# A minibinder at the surface of a Pseudonocardiales thioesterase

The target is a thioesterase from Pseudonocardiales.

Target sequence: MARFVAHVPLRWTDQDAYRHVNHARAVTLLEEARIDLVFERARTSGAGTFATGLLVAGLEVQYKRQIPYRAEPLRVEMWVRDVRAASFTIGYEMHDGPDGSDPVAVTARTHMALFDLEANRPRRLSAEERAFLGEWGESS

Starting binder sequence: MKEKLIKKVRKLRKNVRKWFENNDDVDLFADVIDSYNEVRDFVLEHKDELGAYIDDNGSVVVEIPNFEDDDDGEEYPLVVLVSKKGFLTWAIVS

Predicted starting complex, target first:
Amino acid sequence: MARFVAHVPLRWTDQDAYRHVNHARAVTLLEEARIDLVFERARTSGAGTFATGLLVAGLEVQYKRQIPYRAEPLRVEMWVRDVRAASFTIGYEMHDGPDGSDPVAVTARTHMALFDLEANRPRRLSAEERAFLGEWGESS
Amino acid sequence: MKEKLIKKVRKLRKNVRKWFENNDDVDLFADVIDSYNEVRDFVLEHKDELGAYIDDNGSVVVEIPNFEDDDDGEEYPLVVLVSKKGFLTWAIVS
């Protein structure tokens, strides 16, 4: 099983009055990690066409524990599942810390939908995009 | 005003679930896009009335602390976010 790992820095403004990452900020941190996978890594791996149109069609987030502010970036592990004709799902584990041994504090998943933003039309995954997603697939 | 946003988010969620089950259906996908645009445009047009704030990335954020999730009947925070580039993200945070 191959999981993509991103390290997402925290900003001082990511915390609430009790010095923990608030709910809305966690959503933004997950988005920052997702960009590393589906835009940056995908582009260099021959799947740059995700940049033409990719939407979050839905997101589910579960807080397992609060994340206090820390100077170290948070480790976010991501994997791909449920690849379909014009959609796929990303799973996430966000750790309370930079290392794989740090406890998982947030789990999530996003449904990603493909469309052509310029043409304002739905589109199917290309062969290149499917191959890329397969590299990060969850082992069953 | 928040009640109107909630209604639009529920419509979007329903359309996404229908399309997820039948991914090749062009009409279902069009419903997803239409409801996605409705939520995004409503947030941008009514951000002051919705009590939105701008985060450090320039995203417009609306938080609804008491969203009732149809799946279990429990209340959770709902976050609706429109990025600086205009991309909508919505999340139920349990």
């Amino acid at each position: 099983m191959a999981r993509f790992v991103a390290h997402v820095p925290l900003r001082w403004t990511d915390q609430d009055a009790y010095r923990h990452v608030n709910h809305a900020r966690a959503v933004t941190l997950l988005e920052e990690a997702r960009i590393d996978l589906v835009f940056e890594r995908a582009r260099t791996s021959g799947a740059g066409t995700f940049a033409t149109g990719l939407l979050v069609a839905g997101l589910e987030v579960q807080y397992k524990r609060q994340i206090p502010y820390r100077a170290e970036p948070l480790r976010v592990e991501m994997w791909v599942r449920d690849v379909r004709a014009a959609s796929f799902t990303i799973g996430y584990e966000m750790h309370d810390g930079p290392d794989g041994s740090d406890p998982v504090a947030v789990t999530a998943r996003t449904h990603m939908a493909l469309f052509d933003l310029e043409a304002n039309r739905p589109r199917r995954l290309s062969a290149e995009e499917r191959a890329f997603l397969g590299e990060w697939g969850e082992s069953s | 005003m928040k009640e109107k946003l909630i209604k639009k988010v529920r419509k979007l969620r329903k359309n996404v679930r229908k399309w997820f089950e039948n991914n090749d259906d062009v009409d279902l996908f069009a419903d997803v896009i239409d409801s996605y645009n409705e939520v995004r445009d409503f947030v941008l047009e009514h951000k002051d009335e919705l009590g939105a704030y701008i985060d450090d990335n320039g995203s417009v954020v609306v938080e609804i602390p008491n969203f009732e999730d149809d799946d279990d009947g429990e209340e959770y925070p709902l976050v609706v976010l429109v990025s600086k580039k205009g991309f909508l993200t919505w999340a139920i945070v349990s």

Every structure here, and every gain, loss or tie in binding, is a computational estimate rather than a measurement.

## The binder's helices and sheet

The first mutant is F29Y/A91E. The binder's Phe29, in helix 2, rests on target Phe115 and Pro122, while its Ala91, in strand 6, lies against target Leu59. The predicted verdict is strongly detrimental. No reliable bound arrangement emerges, so the starting sequence remains the working design. Both changes put polar groups against nonpolar surface, and either could be costly.

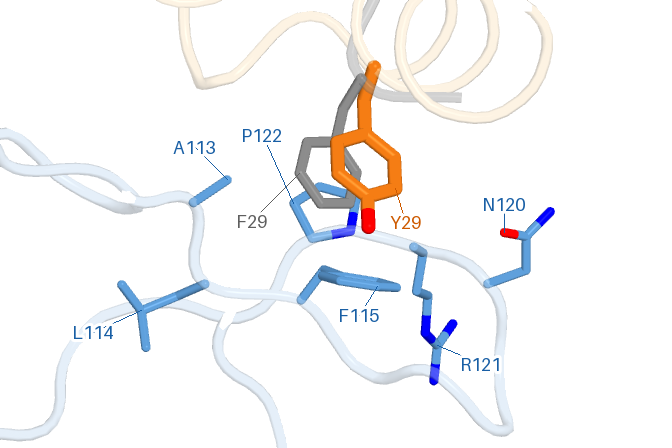
F29Y beside target Phe115, Arg121 and Pro122, with the old side chain gray, the new one orange and target residues blue. Dashes in these pictures mark polar contacts in a single prediction; some don't hold up in repeat predictions, and the text doesn't count them.

L81Y/F87Y alters binder Leu81, which grazes target Thr28 and Glu31 from strand 5, and Phe87, which meets target Leu117 from strand 6. Placed in the working design, the pair leaves predicted binding about where it was. Both tyrosines touch those same partners only lightly, and binder Asn57 and Val93 lose contact with target Glu32 and Val61, respectively. These positions seem peripheral, and neither change is kept.

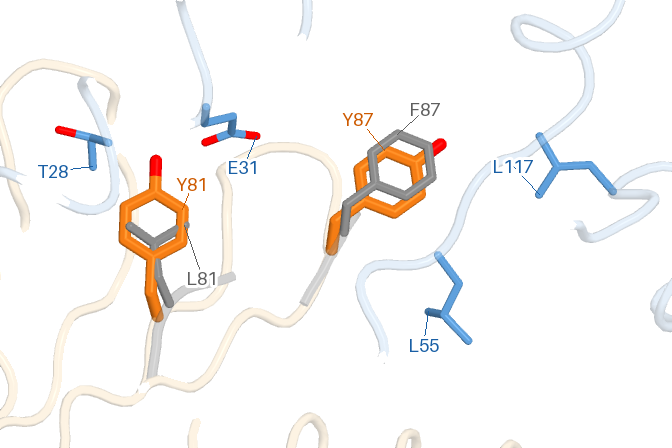
L81Y/F87Y near target Thr28, Glu31 and Leu117.

In D56S/S83F/V93A, the binder gives up a loop aspartate that hydrogen-bonds to target Thr13 near the like-charged Asp14, a serine that brushes Glu31, and a valine nestled against His23, Val61 and Tyr63. This mutant is expected to bind less strongly and is dropped. Its placement on the target is uncertain, so contacts cannot show which change is responsible.

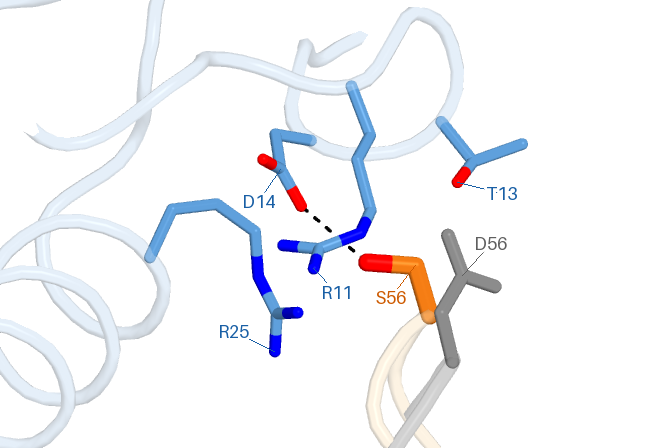
D56S near target Arg11, Thr13 and Asp14.

F20R/S94D changes binder Phe20 in helix 1, which leans on target His111 and makes a backbone hydrogen bond with Arg84, and the terminal Ser94, which pairs with the backbone of target Val61. Of the two sequences, the working design is the better predicted binder, and it stays. The mutant has no dependable docked structure. An arginine near target Arg84 might be repelled, though the new aspartate could also matter.

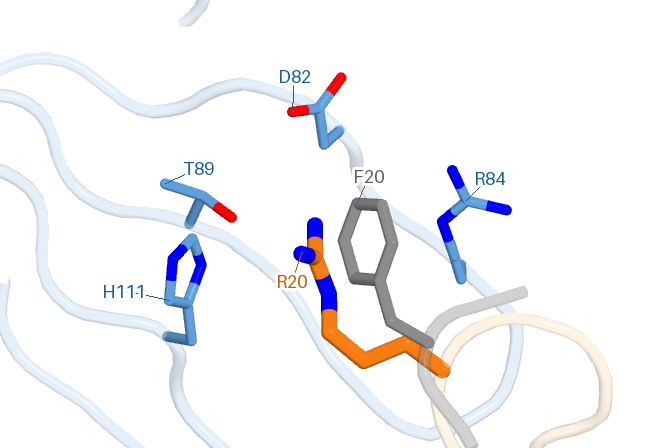
F20R near target Arg84 and His111.

## Strand pairing and the patch around target Val27

V61I/W90L/V93F involves binder Val61 in strand 2, just reaching target Ala24; Trp90, which covers target Ala57 and Gly58 and hydrogen-bonds to the Ala57 backbone; and Val93, on target His23, Val61 and Tyr63. In the calculations, the combination appears to boost binding, and it becomes the working design.

Ile61 now packs against target Ala24, Leu90 forms a backbone hydrogen bond with Leu59, and Phe93 adds Val27 to its partners. Binder Thr89 also reaches target Leu59, and Asp56 no longer sits near target Asp14. Better strand pairing and fuller nonpolar packing plausibly help, but no single change can claim the credit.

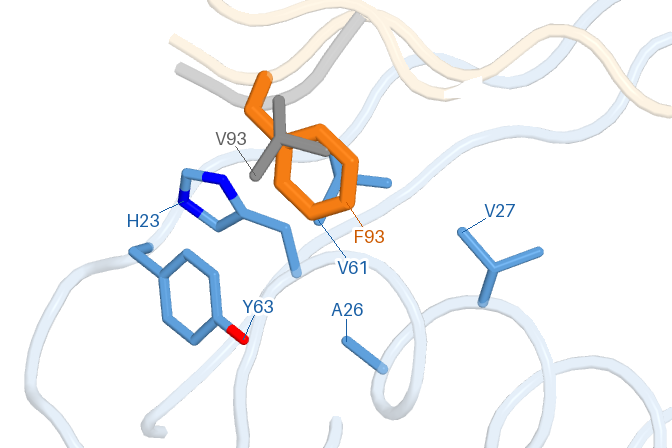
V93F among target His23, Val27, Val61 and Tyr63.

V79A/L88M shortens binder Val79, which sits in strand 5 against target His23, Ala24 and Val27, and replaces Leu88, which only skims target Val56. The computed effect is detrimental, and the mutant is set aside. Ala79 keeps no consistent contact, while Met88 is as marginal as the leucine. The likelier cause is losing the two methyl groups that let valine reach the target helix.

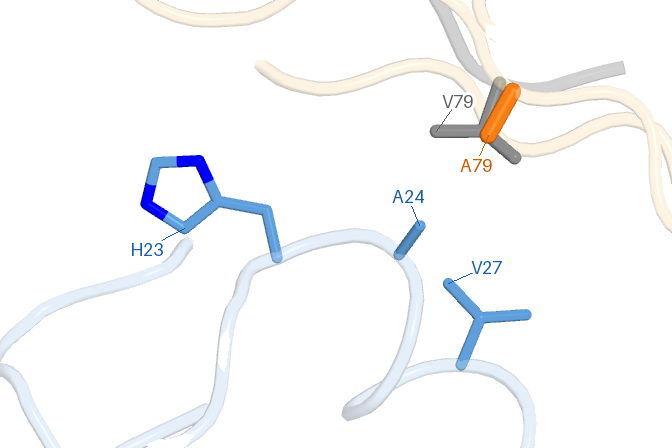
V79A opposite target His23, Ala24 and Val27.

## The target's Arg84 loop and Glu31

N23E/S83N comes next. Binder Asn23, in the loop after helix 1, lies against target Arg84 and Ala86 and hydrogen-bonds to Ser87 and the backbone from Ala85 to Ser87. Binder Ser83 has no stable partner at this stage. Introduced into the working design, the pair shifts predicted binding favorably, and both changes are carried forward.

Glu23 gives up the backbone bonds but keeps a hydrogen bond to target Ser87 and forms a salt bridge with Arg84. Asn83 hydrogen-bonds to target Glu31. An acid facing an arginine and an amide donor facing a carboxylate are both good matches, so either may contribute.

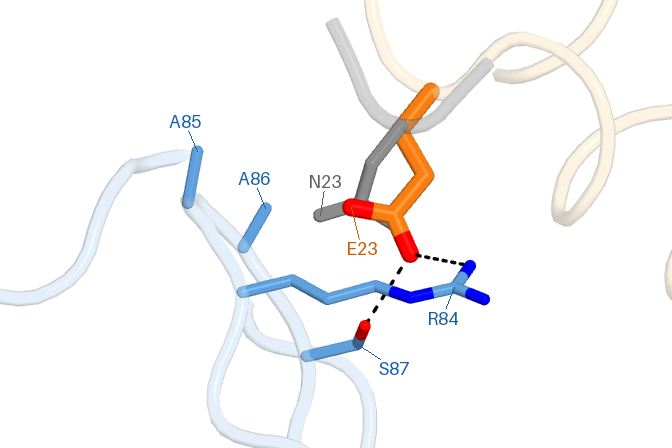
N23E beside target Arg84, Ala85, Ala86 and Ser87.

E23Q/A91G neutralizes the binder's partner for target Arg84 and removes the methyl group that rests on target Leu59. The mutant is predicted to bind far less strongly and is discarded. Gln23 still hydrogen-bonds to target Arg84 and Ser87 but cannot form a salt bridge, and Gly91 only grazes Val27 and Leu59. Lost charge, lost packing and glycine's flexibility within a strand could all play a part.

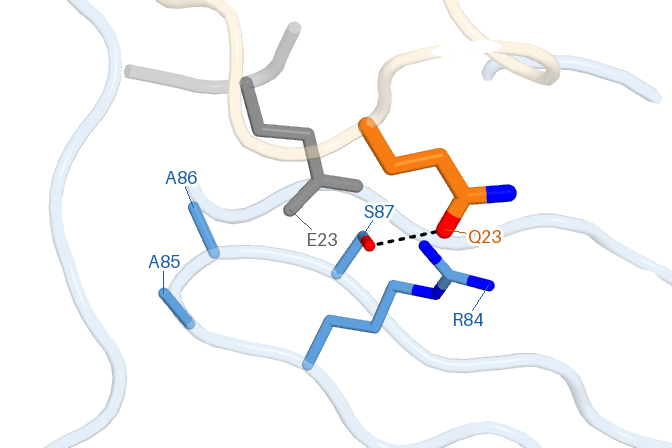
E23Q beside target Arg84 and Ser87.

E23T/V32A/P77E again replaces the glutamate bridging to target Arg84, together with binder Val32, which has no regular target contact, and Pro77, a loop residue against target His23. Between this mutant and the working design, the predictions favor the working design by a wide margin.

Thr23 makes only faint contact with target Ala86, Ser87 and Pro122, and Ala32 still has no partner. Glu77 hydrogen-bonds to target His23, which binder Val79 stops touching, while Phe20 gains packing. The missing salt bridge, shared with the previous mutant, is a reasonable suspect, though never tested alone.

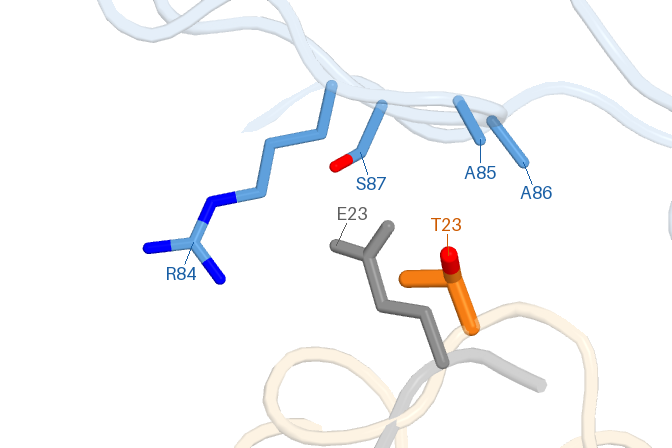
E23T near target Arg84, Ala86 and Ser87.

## Around target Arg124, Leu59 and Leu55

D24E/A91L lengthens binder Asp24, a loop residue salt-bridged to target Arg124, and enlarges Ala91 against target Leu59. In the model, this appears to compromise binding severely, so neither change is kept. No trustworthy complex is obtained. Each change preserves its chemical character, which points to geometry: leucine may crowd the paired strands, or glutamate may overshoot its partner.

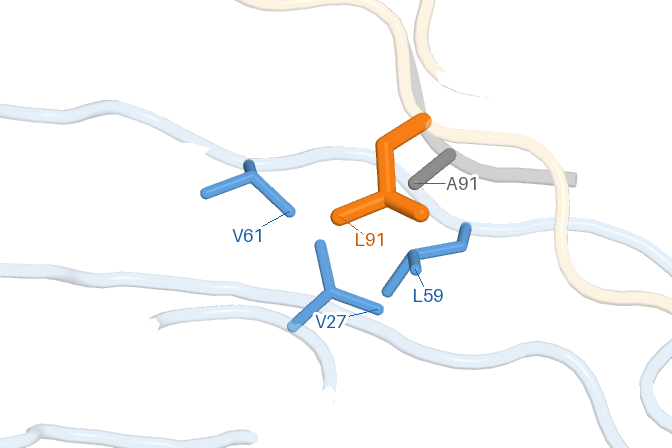
A91L beside target Val27, Leu59 and Val61.

I33M/L90P changes binder Ile33, which touches target Phe115 from helix 2, and Leu90, whose backbone bonds to target Leu59. The predicted verdict is beneficial, and this becomes the working design.

Met33 packs on target Leu55 instead, and binder Glu23 gains a hydrogen bond to the target's Ala86 backbone. Pro90 retains the bond to Leu59, presumably through its carbonyl, since proline has no amide hydrogen. Flexible methionine may fit the nonpolar surface better, or proline may stiffen the strand in a useful shape.

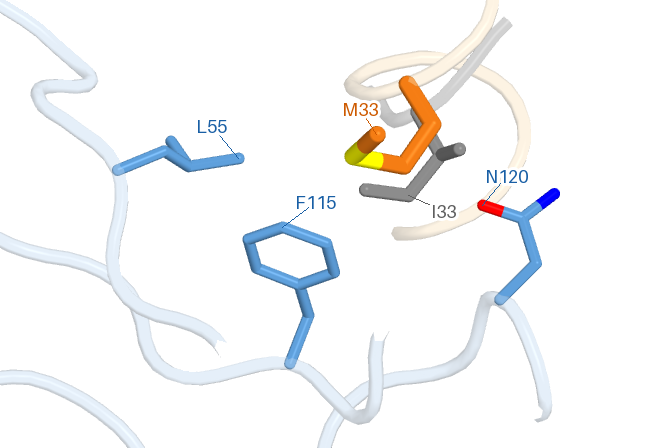
I33M near target Leu55 and Phe115.

D24Y/N83K replaces two polar links: binder Asp24's salt bridge to target Arg124 and Asn83's hydrogen bond to target Glu31. Put into the working design, the pair shifts predicted binding sharply for the worse and is rejected. The mutant cannot be placed with confidence. Lysine could in principle suit a glutamate, so exchanging the small acid for a bulky, neutral tyrosine is the more obvious suspect, though unproven.

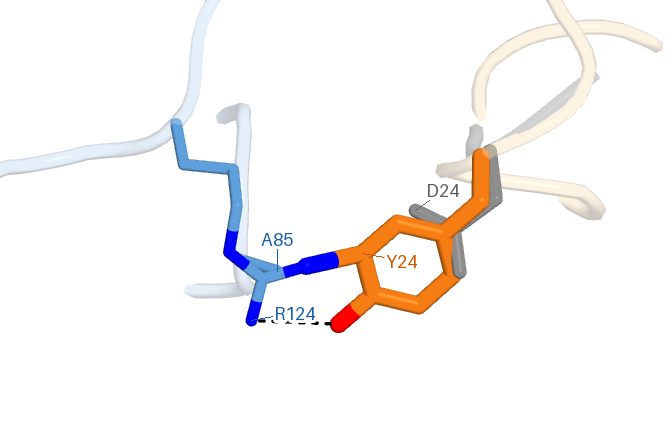
D24Y near target Ala85 and Arg124.

## The binder's C terminus and aromatic contacts

D56N/F93A/S94T changes binder Asp56, now only lightly touching target Thr13; Phe93, spread over target His23, Val27, Val61 and Tyr63; and Ser94, paired with the target's Val61 backbone. The mutant is expected to bind about as strongly as the working design, which is retained.

Asn56 brushes target Arg11 and Thr13, Thr94 preserves the backbone bond, and Ala93 still meets His23 and Tyr63. Binder Ala91 picks up target His23 and Val27 as Pro77 and Thr89 let go of them. A large ring at 93 therefore seems dispensable in this combination, perhaps because the strand resettles.

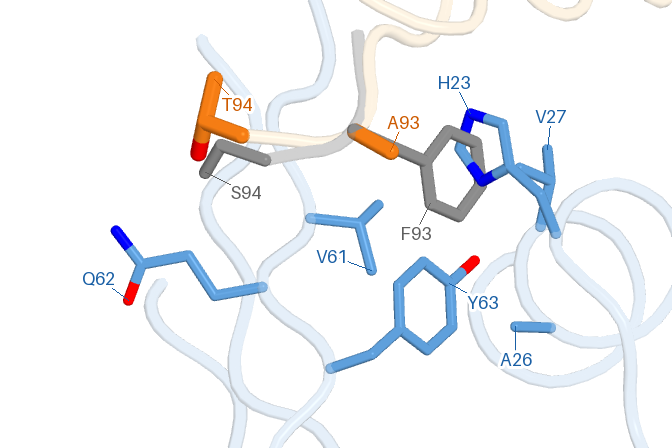
F93A/S94T near target His23, Val27, Val61 and Tyr63.

F20V/V79T shrinks the binder ring that lies on target His111 and puts a hydroxyl into the valine facing target His23, Ala24 and Val27. Of the two, the working design is by far the better predicted binder, and it stands. The mutant yields no convincing bound structure. Valine may leave a gap at 20, and threonine, though shaped like valine, may be too polar at 79.

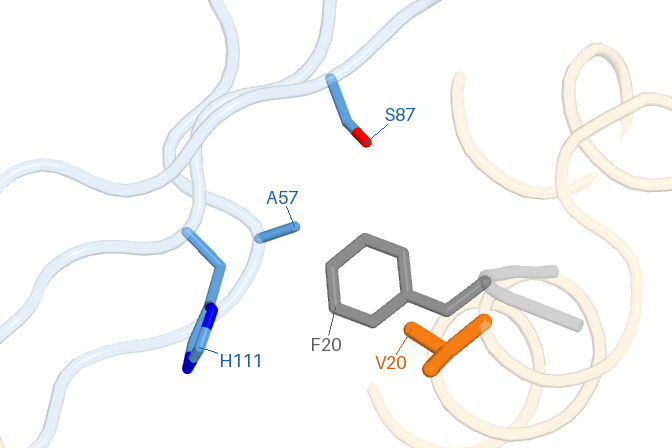
F20V near target Ala57, Ser87 and His111.

F20Y/Y53M/F93L alters binder Phe20, on target His111; Tyr53, a strand 1 residue barely reaching target Ala24; and Phe93, on target His23, Val27, Val61 and Tyr63. The calculations suggest that it compromises binding, and it is not adopted.

Tyr20 keeps its contacts and adds packing and a hydrogen bond with target Arg84. Met53 skims Arg25, and Leu93 loses Val27. Binder Ile61, Pro77 and Val79 lose packing on target Ala24 or His23, while Leu81, Ala91 and Ser94 gain contacts. With such mixed gains and losses, the contacts do not clearly explain the result.

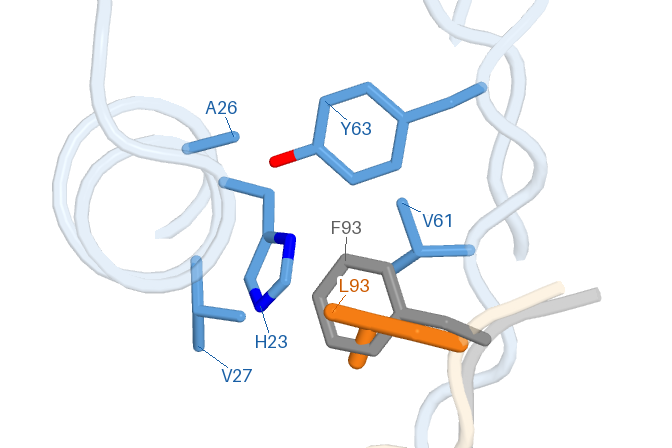
F93L among target His23, Val27, Val61 and Tyr63.

F29L/E63Q replaces binder Phe29, now seated on target Phe115, Arg121 and Pro122, and Glu63, which grazes target Ala24 from strand 2. The computed effect is strongly detrimental, and the working design is unchanged.

The binder shifts position. Leu29 meets target Ala113 and Pro122, Met33 moves onto Arg121 and Pro122, and Trp19, Phe20 and Glu23 each lose a contact with the Arg84 loop. Gln63 remains marginal, so the likelier explanation is that the phenylalanine ring helps seat both binder helices.

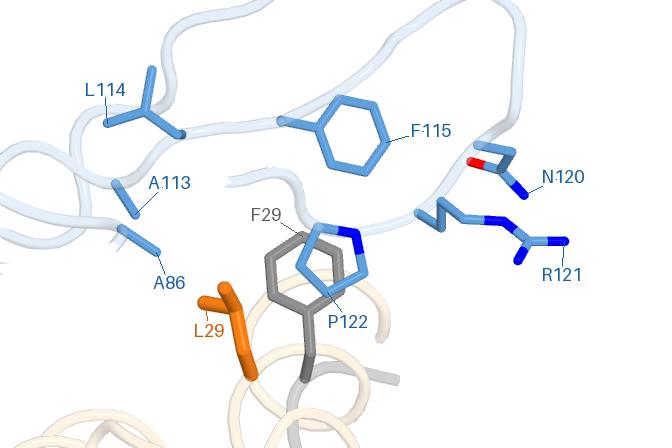
F29L near target Ala113, Phe115, Arg121 and Pro122.

## What the target wants from a binder

The best design overall carries N23E/I33M/V61I/S83N/W90P/V93F. It is predicted to bind far better than the starting sequence, with a confidently modelled interface.

Final binder sequence: MKEKLIKKVRKLRKNVRKWFENEDDVDLFADVMDSYNEVRDFVLEHKDELGAYIDDNGSVIVEIPNFEDDDDGEEYPLVVLVNKKGFLTPAIFS

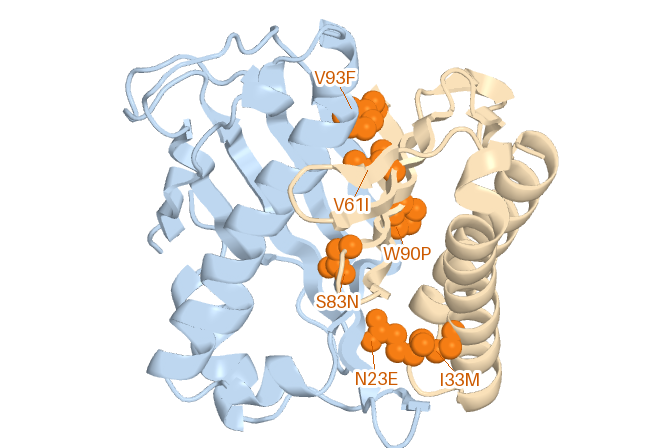
The whole final complex, with the target pale blue, the binder pale orange and side chains that differ from the start shown as orange spheres.

Because every mutant combines changes, preferences at single positions remain inferences. The predictions favor a binder strand, residues 90 to 94, that pairs with the backbone of target Leu59 and Val61. Proline suits position 90 and alanine 91, while 93 appears more forgiving of size. Beside it, nonpolar Val79 and Ile61 cover the target helix around Ala24.

On the helical side, the predictions favor phenylalanine at binder position 20 against target His111 and at 29 against Phe115 and Pro122, with Met33 on Leu55. Trp19, Val16 and Tyr36 add packing but were never varied. The favored polar links are binder Glu23 to target Arg84, Asp24 to Arg124, and Asn83 to Glu31.

The predictions argue against removing either acid or lengthening Asp24, replacing Phe20 or Phe29 even conservatively, making Val79 smaller or polar, and putting glycine, bulk or charge at position 91.